Editing a minibinder against phosphoribosyl-ATP pyrophosphatase

A phenylalanine stands in the middle of a helical site on phosphoribosyl-ATP pyrophosphatase, a histidine biosynthesis enzyme, here from Hyphomicrobiales. A 70-residue minibinder was edited against this site one position at a time. All structures and binding changes came from a computational model, and none was measured.

Target sequence: MSAFTLQDLAAIISQRSGSSAEKSYTKSLLEGGKHRVAKKFGEEAFELALATVDGTNADVKAEAADVLYHMLVLLQARGIPVADVLNELETRTQQSGHQEKASRAPGG

Starting binder: SQAERDEDDVKTAELLVHFAKMVAPHRRRHPILFQAWASVLIRAARGLYAATDDKKSKALLRRAIRILSQ

The predicted pose of the binder on its target:
């Protein structure tokens, strides 16, 4: 039973964005602006790609966690709720499902 | 403002130089990964070069391309 979700992580990041930068790495990233959060995401994305081709499973897991964290930080920096991103993905899945049902409809 | 736009362009150009320096050392050991990232970075640098009037940004963008072309 998985209790920890991307929404849980986004809530933690939002809470930390209200803390002082001295107490919160998340707040310090956000105070650095869009270029700082984009820089950290790009670094972790490249490190994940490297770990995929040249690292251990443990390396991949660690870098993937960093990528998820920094992706949510950049969403916070742009004021985009993670739910909106998930709704976009759900819409794509529903459109595919609706297309499948429509293709089985008579006359369609 | 124009001053804010120019500063934004400089920061973006600095970011592209940073990524160029990050990926360039992997050219020999990971040539396919390098080429994928380098092509994206070069395209982005050329796009901003064409769009910006800021001379500092243009110089940084030329530096990013040079790093990736070595």

That phenylalanine, the target's Phe46, lay among Ala45, Ala49, Leu50 and Val53. On one side were the target's Lys34, His35, Lys39, Gly42 and Glu43, and on the other Asp54. The binder met them with its first two helices and the connecting loop. Each candidate was built on the running best, initially the starting binder, and compared with it.

The first candidate, R29K, changed the binder's loop residue Arg29, which formed a salt bridge with the target's Asp54. It was predicted to bind worse. The model could not place it confidently, so its contacts were unknown. Lysine keeps the charge, but may be a poorer partner for a carboxylate than arginine's broad guanidinium group.

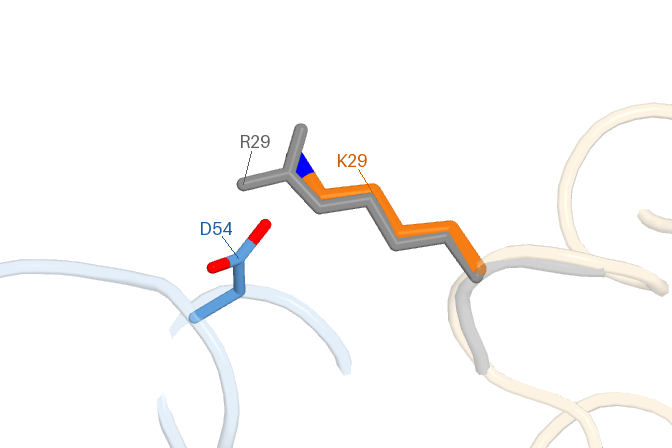
R29K, overlaid on the earlier design's pose near Asp54, with the old side chain in gray, the new one in orange and target residues in blue. Throughout, dashed lines are the polar contacts of just the one model drawn; only those that persist from model to model count as bonds in the text.

F19L replaced Phe19 in the binder's first helix, where it rested against the target's Lys39 and Gly42. Predicted binding was greatly reduced, and no reliable pose emerged. Glycine leaves an open patch on a helix, which a flat ring may cover better than leucine can.

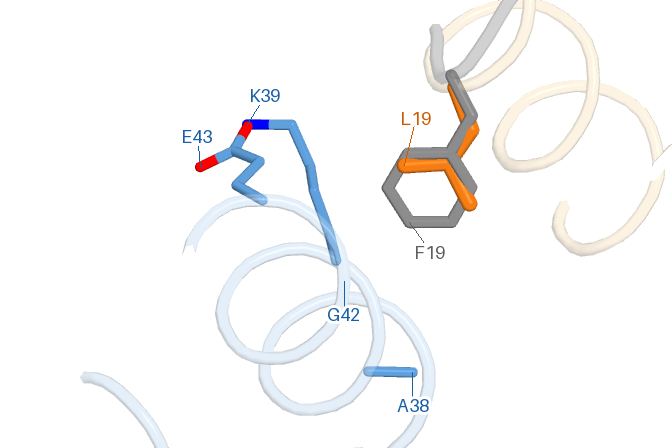
F19L beside the target's Ala38, Lys39, Gly42 and Glu43.

The binder's His18 lay against the target's Lys39 and Glu43 and hydrogen-bonded to the latter. Changing it with H18L was disfavored by the calculation. Leu18 touched only Lys39, and the likely cost was giving up a polar interaction between charged neighbors without supplying another.

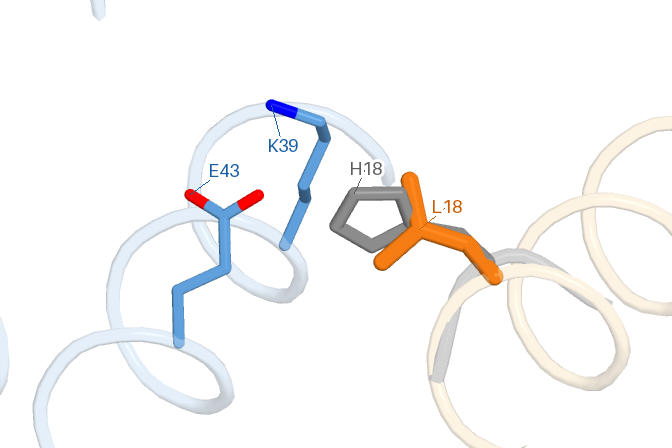
H18L with the target's Lys39 and Glu43.

In the binder's second helix, W37F altered a tryptophan that contacted the target's Ala45 and Phe46. The edit was predicted to improve binding and joined the running best. Phe37 kept Phe46 and exchanged Ala45 for Ala49, suggesting that the smaller ring sat more comfortably on this hydrophobic surface.

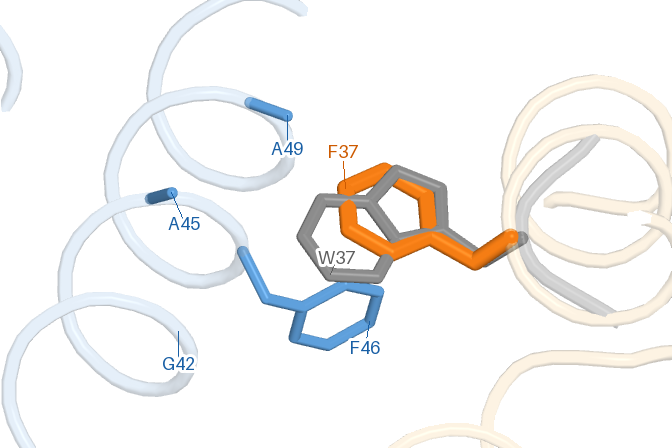
W37F among the target's Gly42, Ala45, Phe46 and Ala49.

G47K added a side chain at Gly47, also in the binder's second helix but without any lasting target contact. This candidate was predicted to bind worse. The lysine made no steady contact either, and the binder's His18 stopped packing against the target's Glu43. These contacts offered no clear explanation.

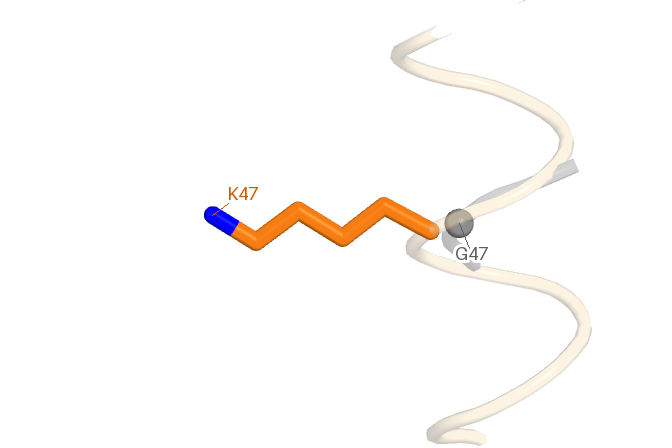
G47K, with no target residue near enough to draw.

L33I reshaped the binder's Leu33, which nestled against the target's Phe46, Ala49 and Leu50. The calculation favored it, and it was carried forward. Ile33 kept those partners and also reached the target's Val53, so branching nearer the backbone probably suited the patch. The binder's His18 again lost its packing on the target's Glu43, showing that this loss could accompany either outcome.

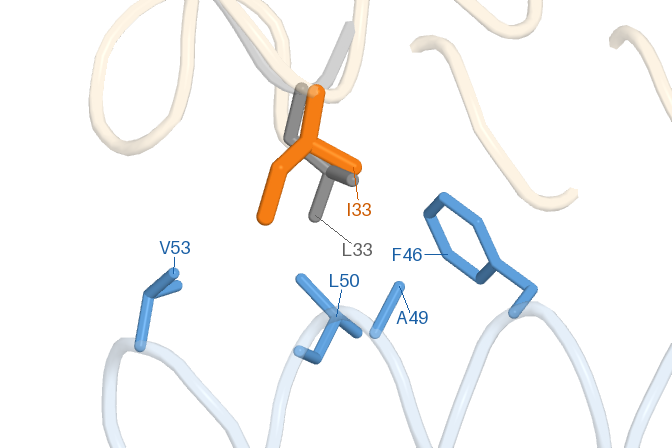
L33I with the target's Phe46, Ala49, Leu50 and Val53.

Back in the first helix, L15Y changed the binder's Leu15, which leaned on the target's Lys39. It was predicted to impair binding severely, and the model found no convincing arrangement of the complex. Leucine can lie along a lysine's hydrocarbon stem, whereas tyrosine may have been too bulky for the space.

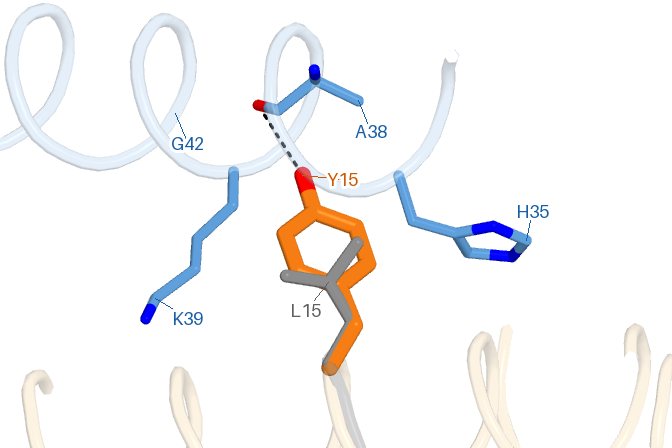
L15Y near the target's His35, Ala38, Lys39 and Gly42.

M22R put a positive charge at the binder's Met22, which packed against the target's Glu43 and Phe46. The candidate was predicted to bind far worse. Yet Arg22 kept both contacts and formed salt bridges with the target's Glu43 and Glu47, while the binder's Phe19 gained contact with Glu43. The contacts alone did not explain the result. Perhaps taking a charge out of water beside an aromatic ring cost more than the bridges repaid.

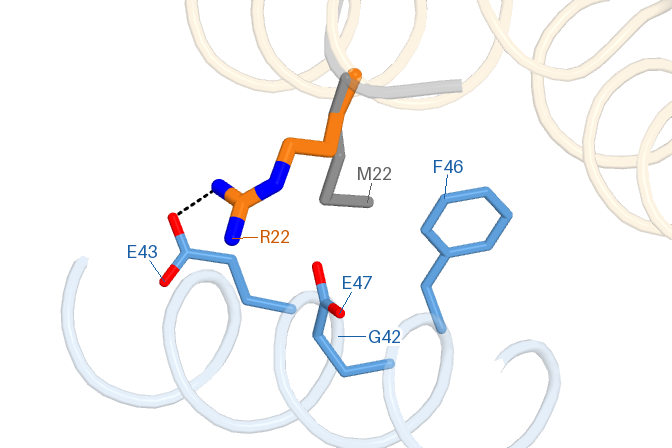
M22R with the target's Gly42, Glu43, Phe46 and Glu47.

F37N revisited the binder's Phe37, now lying against the target's Phe46 and Ala49. Predicted binding was reduced. Asn37 touched only Phe46, and the binder's Ile33 lost the target's Leu50. Shrinking was evidently not enough here: the position seemed to prefer a hydrophobic ring of moderate size to a small polar amide.

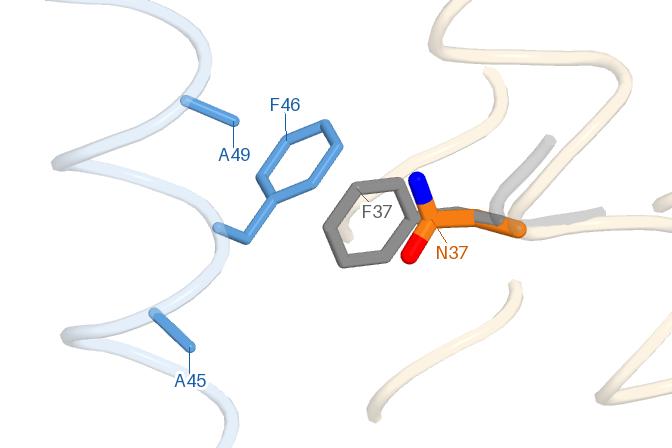
F37N beside the target's Ala45, Phe46 and Ala49.

F19L was tried again, now alongside W37F and L33I, with the binder's Phe19 still covering the target's Lys39 and Gly42. It was strongly disfavored by the calculation. This time there was a pose to inspect, in which Leu19 only grazed the target's Gly42 and Glu43, although the binder's Phe37 picked up the target's Ala45. This supported the idea that leucine could not fill the ring's place.

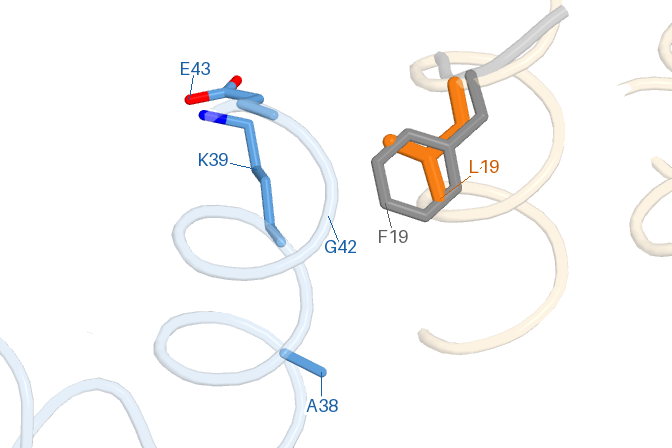
F19L in the updated binder, near the target's Ala38, Lys39, Gly42 and Glu43.

M22G removed the side chain with which the binder's Met22 reached the target's Glu43 and Phe46. Predicted binding fell sharply. Gly22 scarcely brushed Phe46, so the edit probably left a gap in the interface, and glycine may also have loosened the helix.

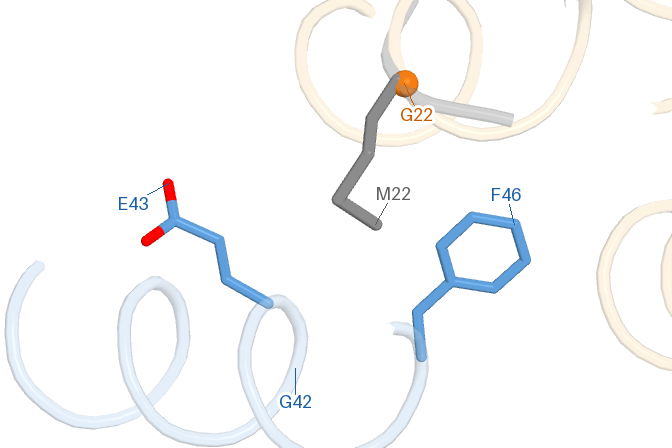
M22G with the target's Gly42, Glu43 and Phe46.

Next door, V23L enlarged the binder's Val23, another neighbor of the target's Phe46. This candidate was predicted to bind worse. Leu23 still touched the ring and gained no new partner, so its extra bulk may simply have fitted less well.

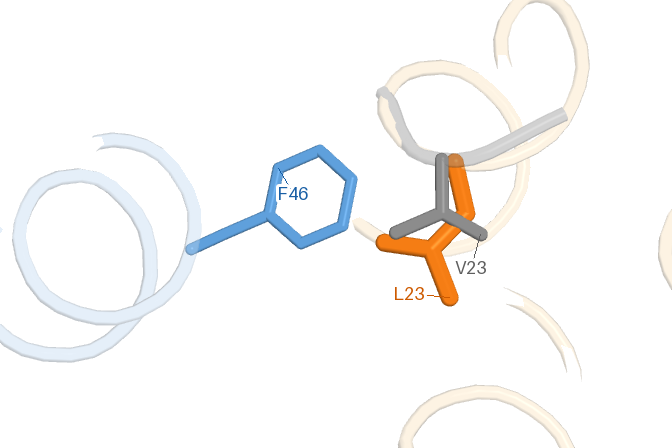
V23L against the target's Phe46.

R63E reversed the charge of Arg63, which sat in the binder's third helix and had no steady contact with the target. Predicted binding was improved, and the edit entered the running best. Glu63 also stayed clear of the target, leaving the gain unexplained by contacts. An effect on the binder's overall charge or fold was possible.

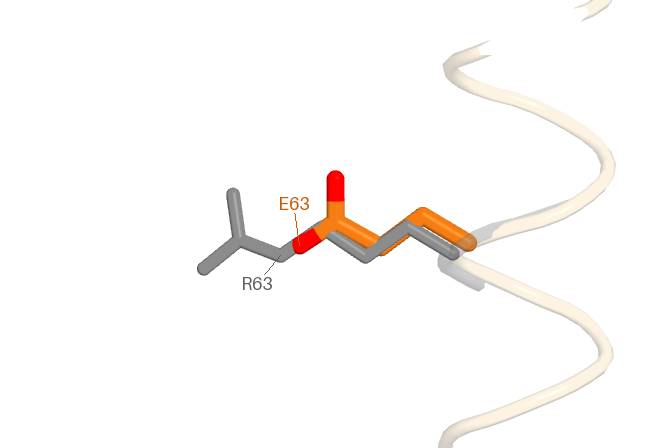
R63E, with no target residue within drawing range.

V23I added a single carbon to the binder's Val23 where it met the target's Phe46. The calculation disfavored it. Ile23 held the same contact and shared valine's branching, so, taken with the leucine result, it pointed to limited room.

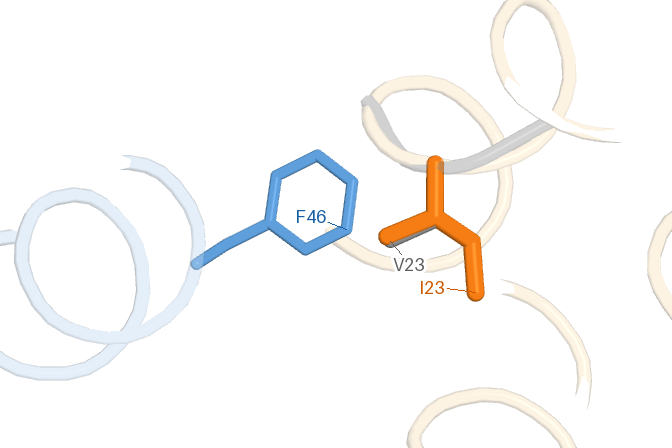
V23I next to the target's Phe46.

M22E placed a negative charge where the binder's Met22 lay across the target's Glu43 and Phe46. It was predicted to impair binding greatly. Glu22 retained both contacts but brought its carboxylate close to the target's Glu43 and Glu47, which probably repelled it. With both charges and glycine faring badly, the position appeared to need a substantial, uncharged side chain.

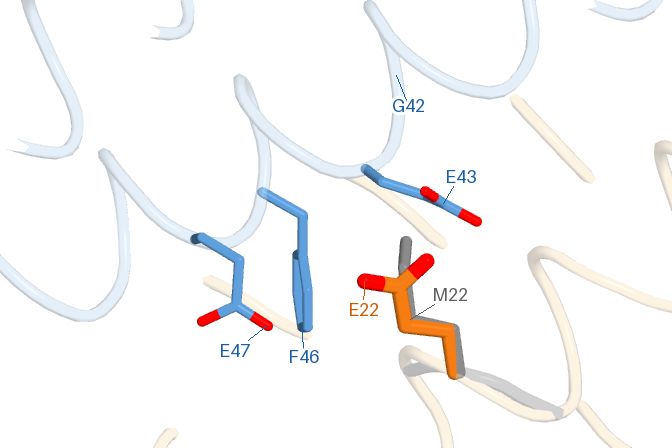
M22E among the target's Gly42, Glu43, Phe46 and Glu47.

Near the start of the first helix, D8K changed the binder's Asp8, which formed a salt bridge with the target's Lys34. The candidate was predicted to bind much worse, and its placement was too uncertain to read contacts from. The edit presumably turned an attraction into a repulsion between lysines.

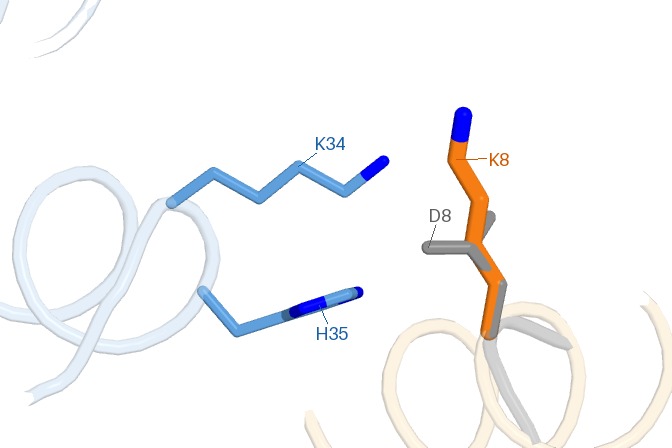
D8K, overlaid on the earlier design's pose near the target's Lys34 and His35.

H18D returned to the binder's His18, which at this stage touched the target's Lys39 and hydrogen-bonded to Glu43. The edit was predicted to improve binding and was kept. Asp18 gave up the hydrogen bond but still packed on Lys39 and now formed a salt bridge with it. Leucine had lost the same bond with nothing in return, so the new charge pair was the likely source of the gain.

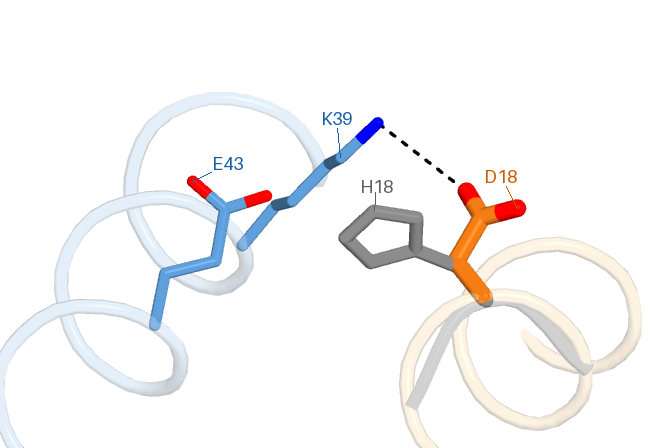
H18D with the target's Lys39 and Glu43.

V23A trimmed the binder's Val23 at its contact with the target's Phe46. It was heavily disfavored by the calculation. Ala23 still touched the ring, but the binder's Phe37 lost the target's Ala49. Too little bulk may have unsettled the surrounding packing, and it proved costlier in the model than too much.

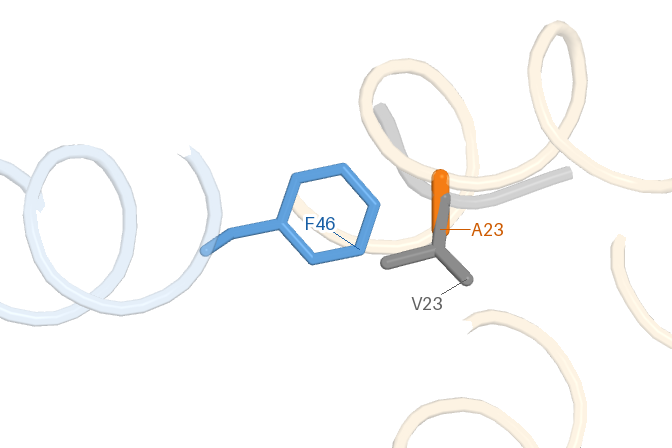
V23A beside the target's Phe46.

K11E reversed the charge of the binder's Lys11, which lay along the target's His35. Predicted binding was greatly reduced. Glu11 kept that contact and even added a hydrogen bond to His35, so the contacts did not account for the drop. One possibility was that another acid near the binder's own Asp8 and Glu14 strained the helix.

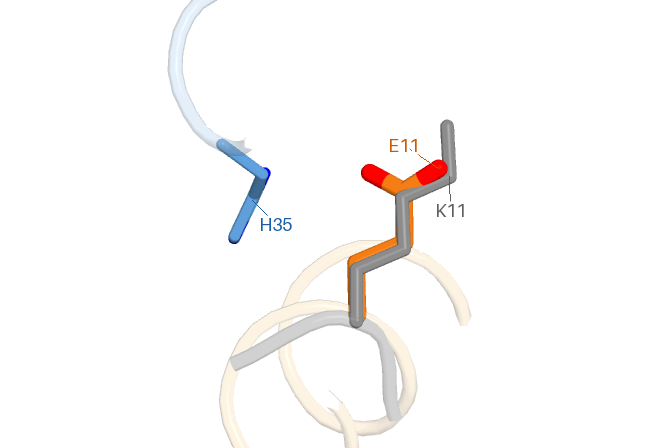
K11E with the target's His35.

The overall best design carried W37F, L33I, R63E and H18D. It was predicted to bind far better than the starting binder, and its interface was modelled with confidence.

Final binder: SQAERDEDDVKTAELLVDFAKMVAPHRRRHPIIFQAFASVLIRAARGLYAATDDKKSKALLREAIRILSQ

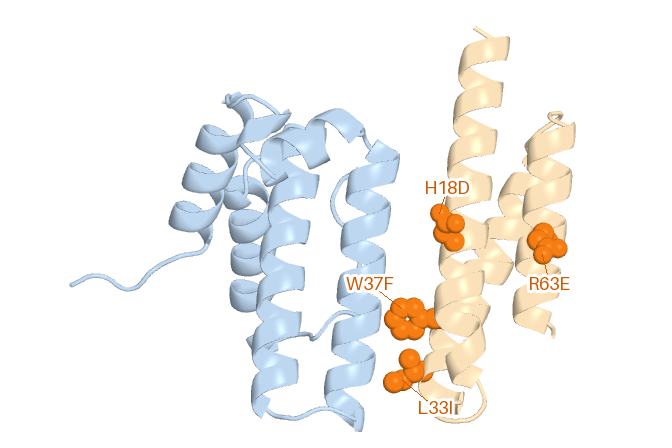
The whole final complex, with the target in pale blue, the binder in pale orange and the side chains that differ from the start as orange spheres.

For this target, the predictions favored closely fitted hydrophobic side chains around Phe46. On the binder, that meant methionine at 22, valine at 23, isoleucine at 33 to reach the target's Val53, and phenylalanine at 37. Along the target's Lys39 and Gly42, they favored the binder's Leu15 and the flat ring of Phe19.

Toward the edges, the predictions favored the binder's Asp8 and Asp18 opposite the target's Lys34 and Lys39, its Arg29 opposite Asp54, and its Lys11 against His35. The binder's Thr12, His26 and His30 also made contacts but were never varied. Away from the interface, Gly47 and Glu63 were preferred in the binder for unclear reasons.

The changes to avoid in the binder, according to the predictions, were a charge or glycine at 22, resizing 23, tyrosine at 15, leucine at 18 or 19, asparagine at 37, lysine at 29, and charge reversal at 8 or 11. A new salt bridge or hydrogen bond was no guarantee of better predicted binding, and seemed to help only where the side chain also suited its surroundings.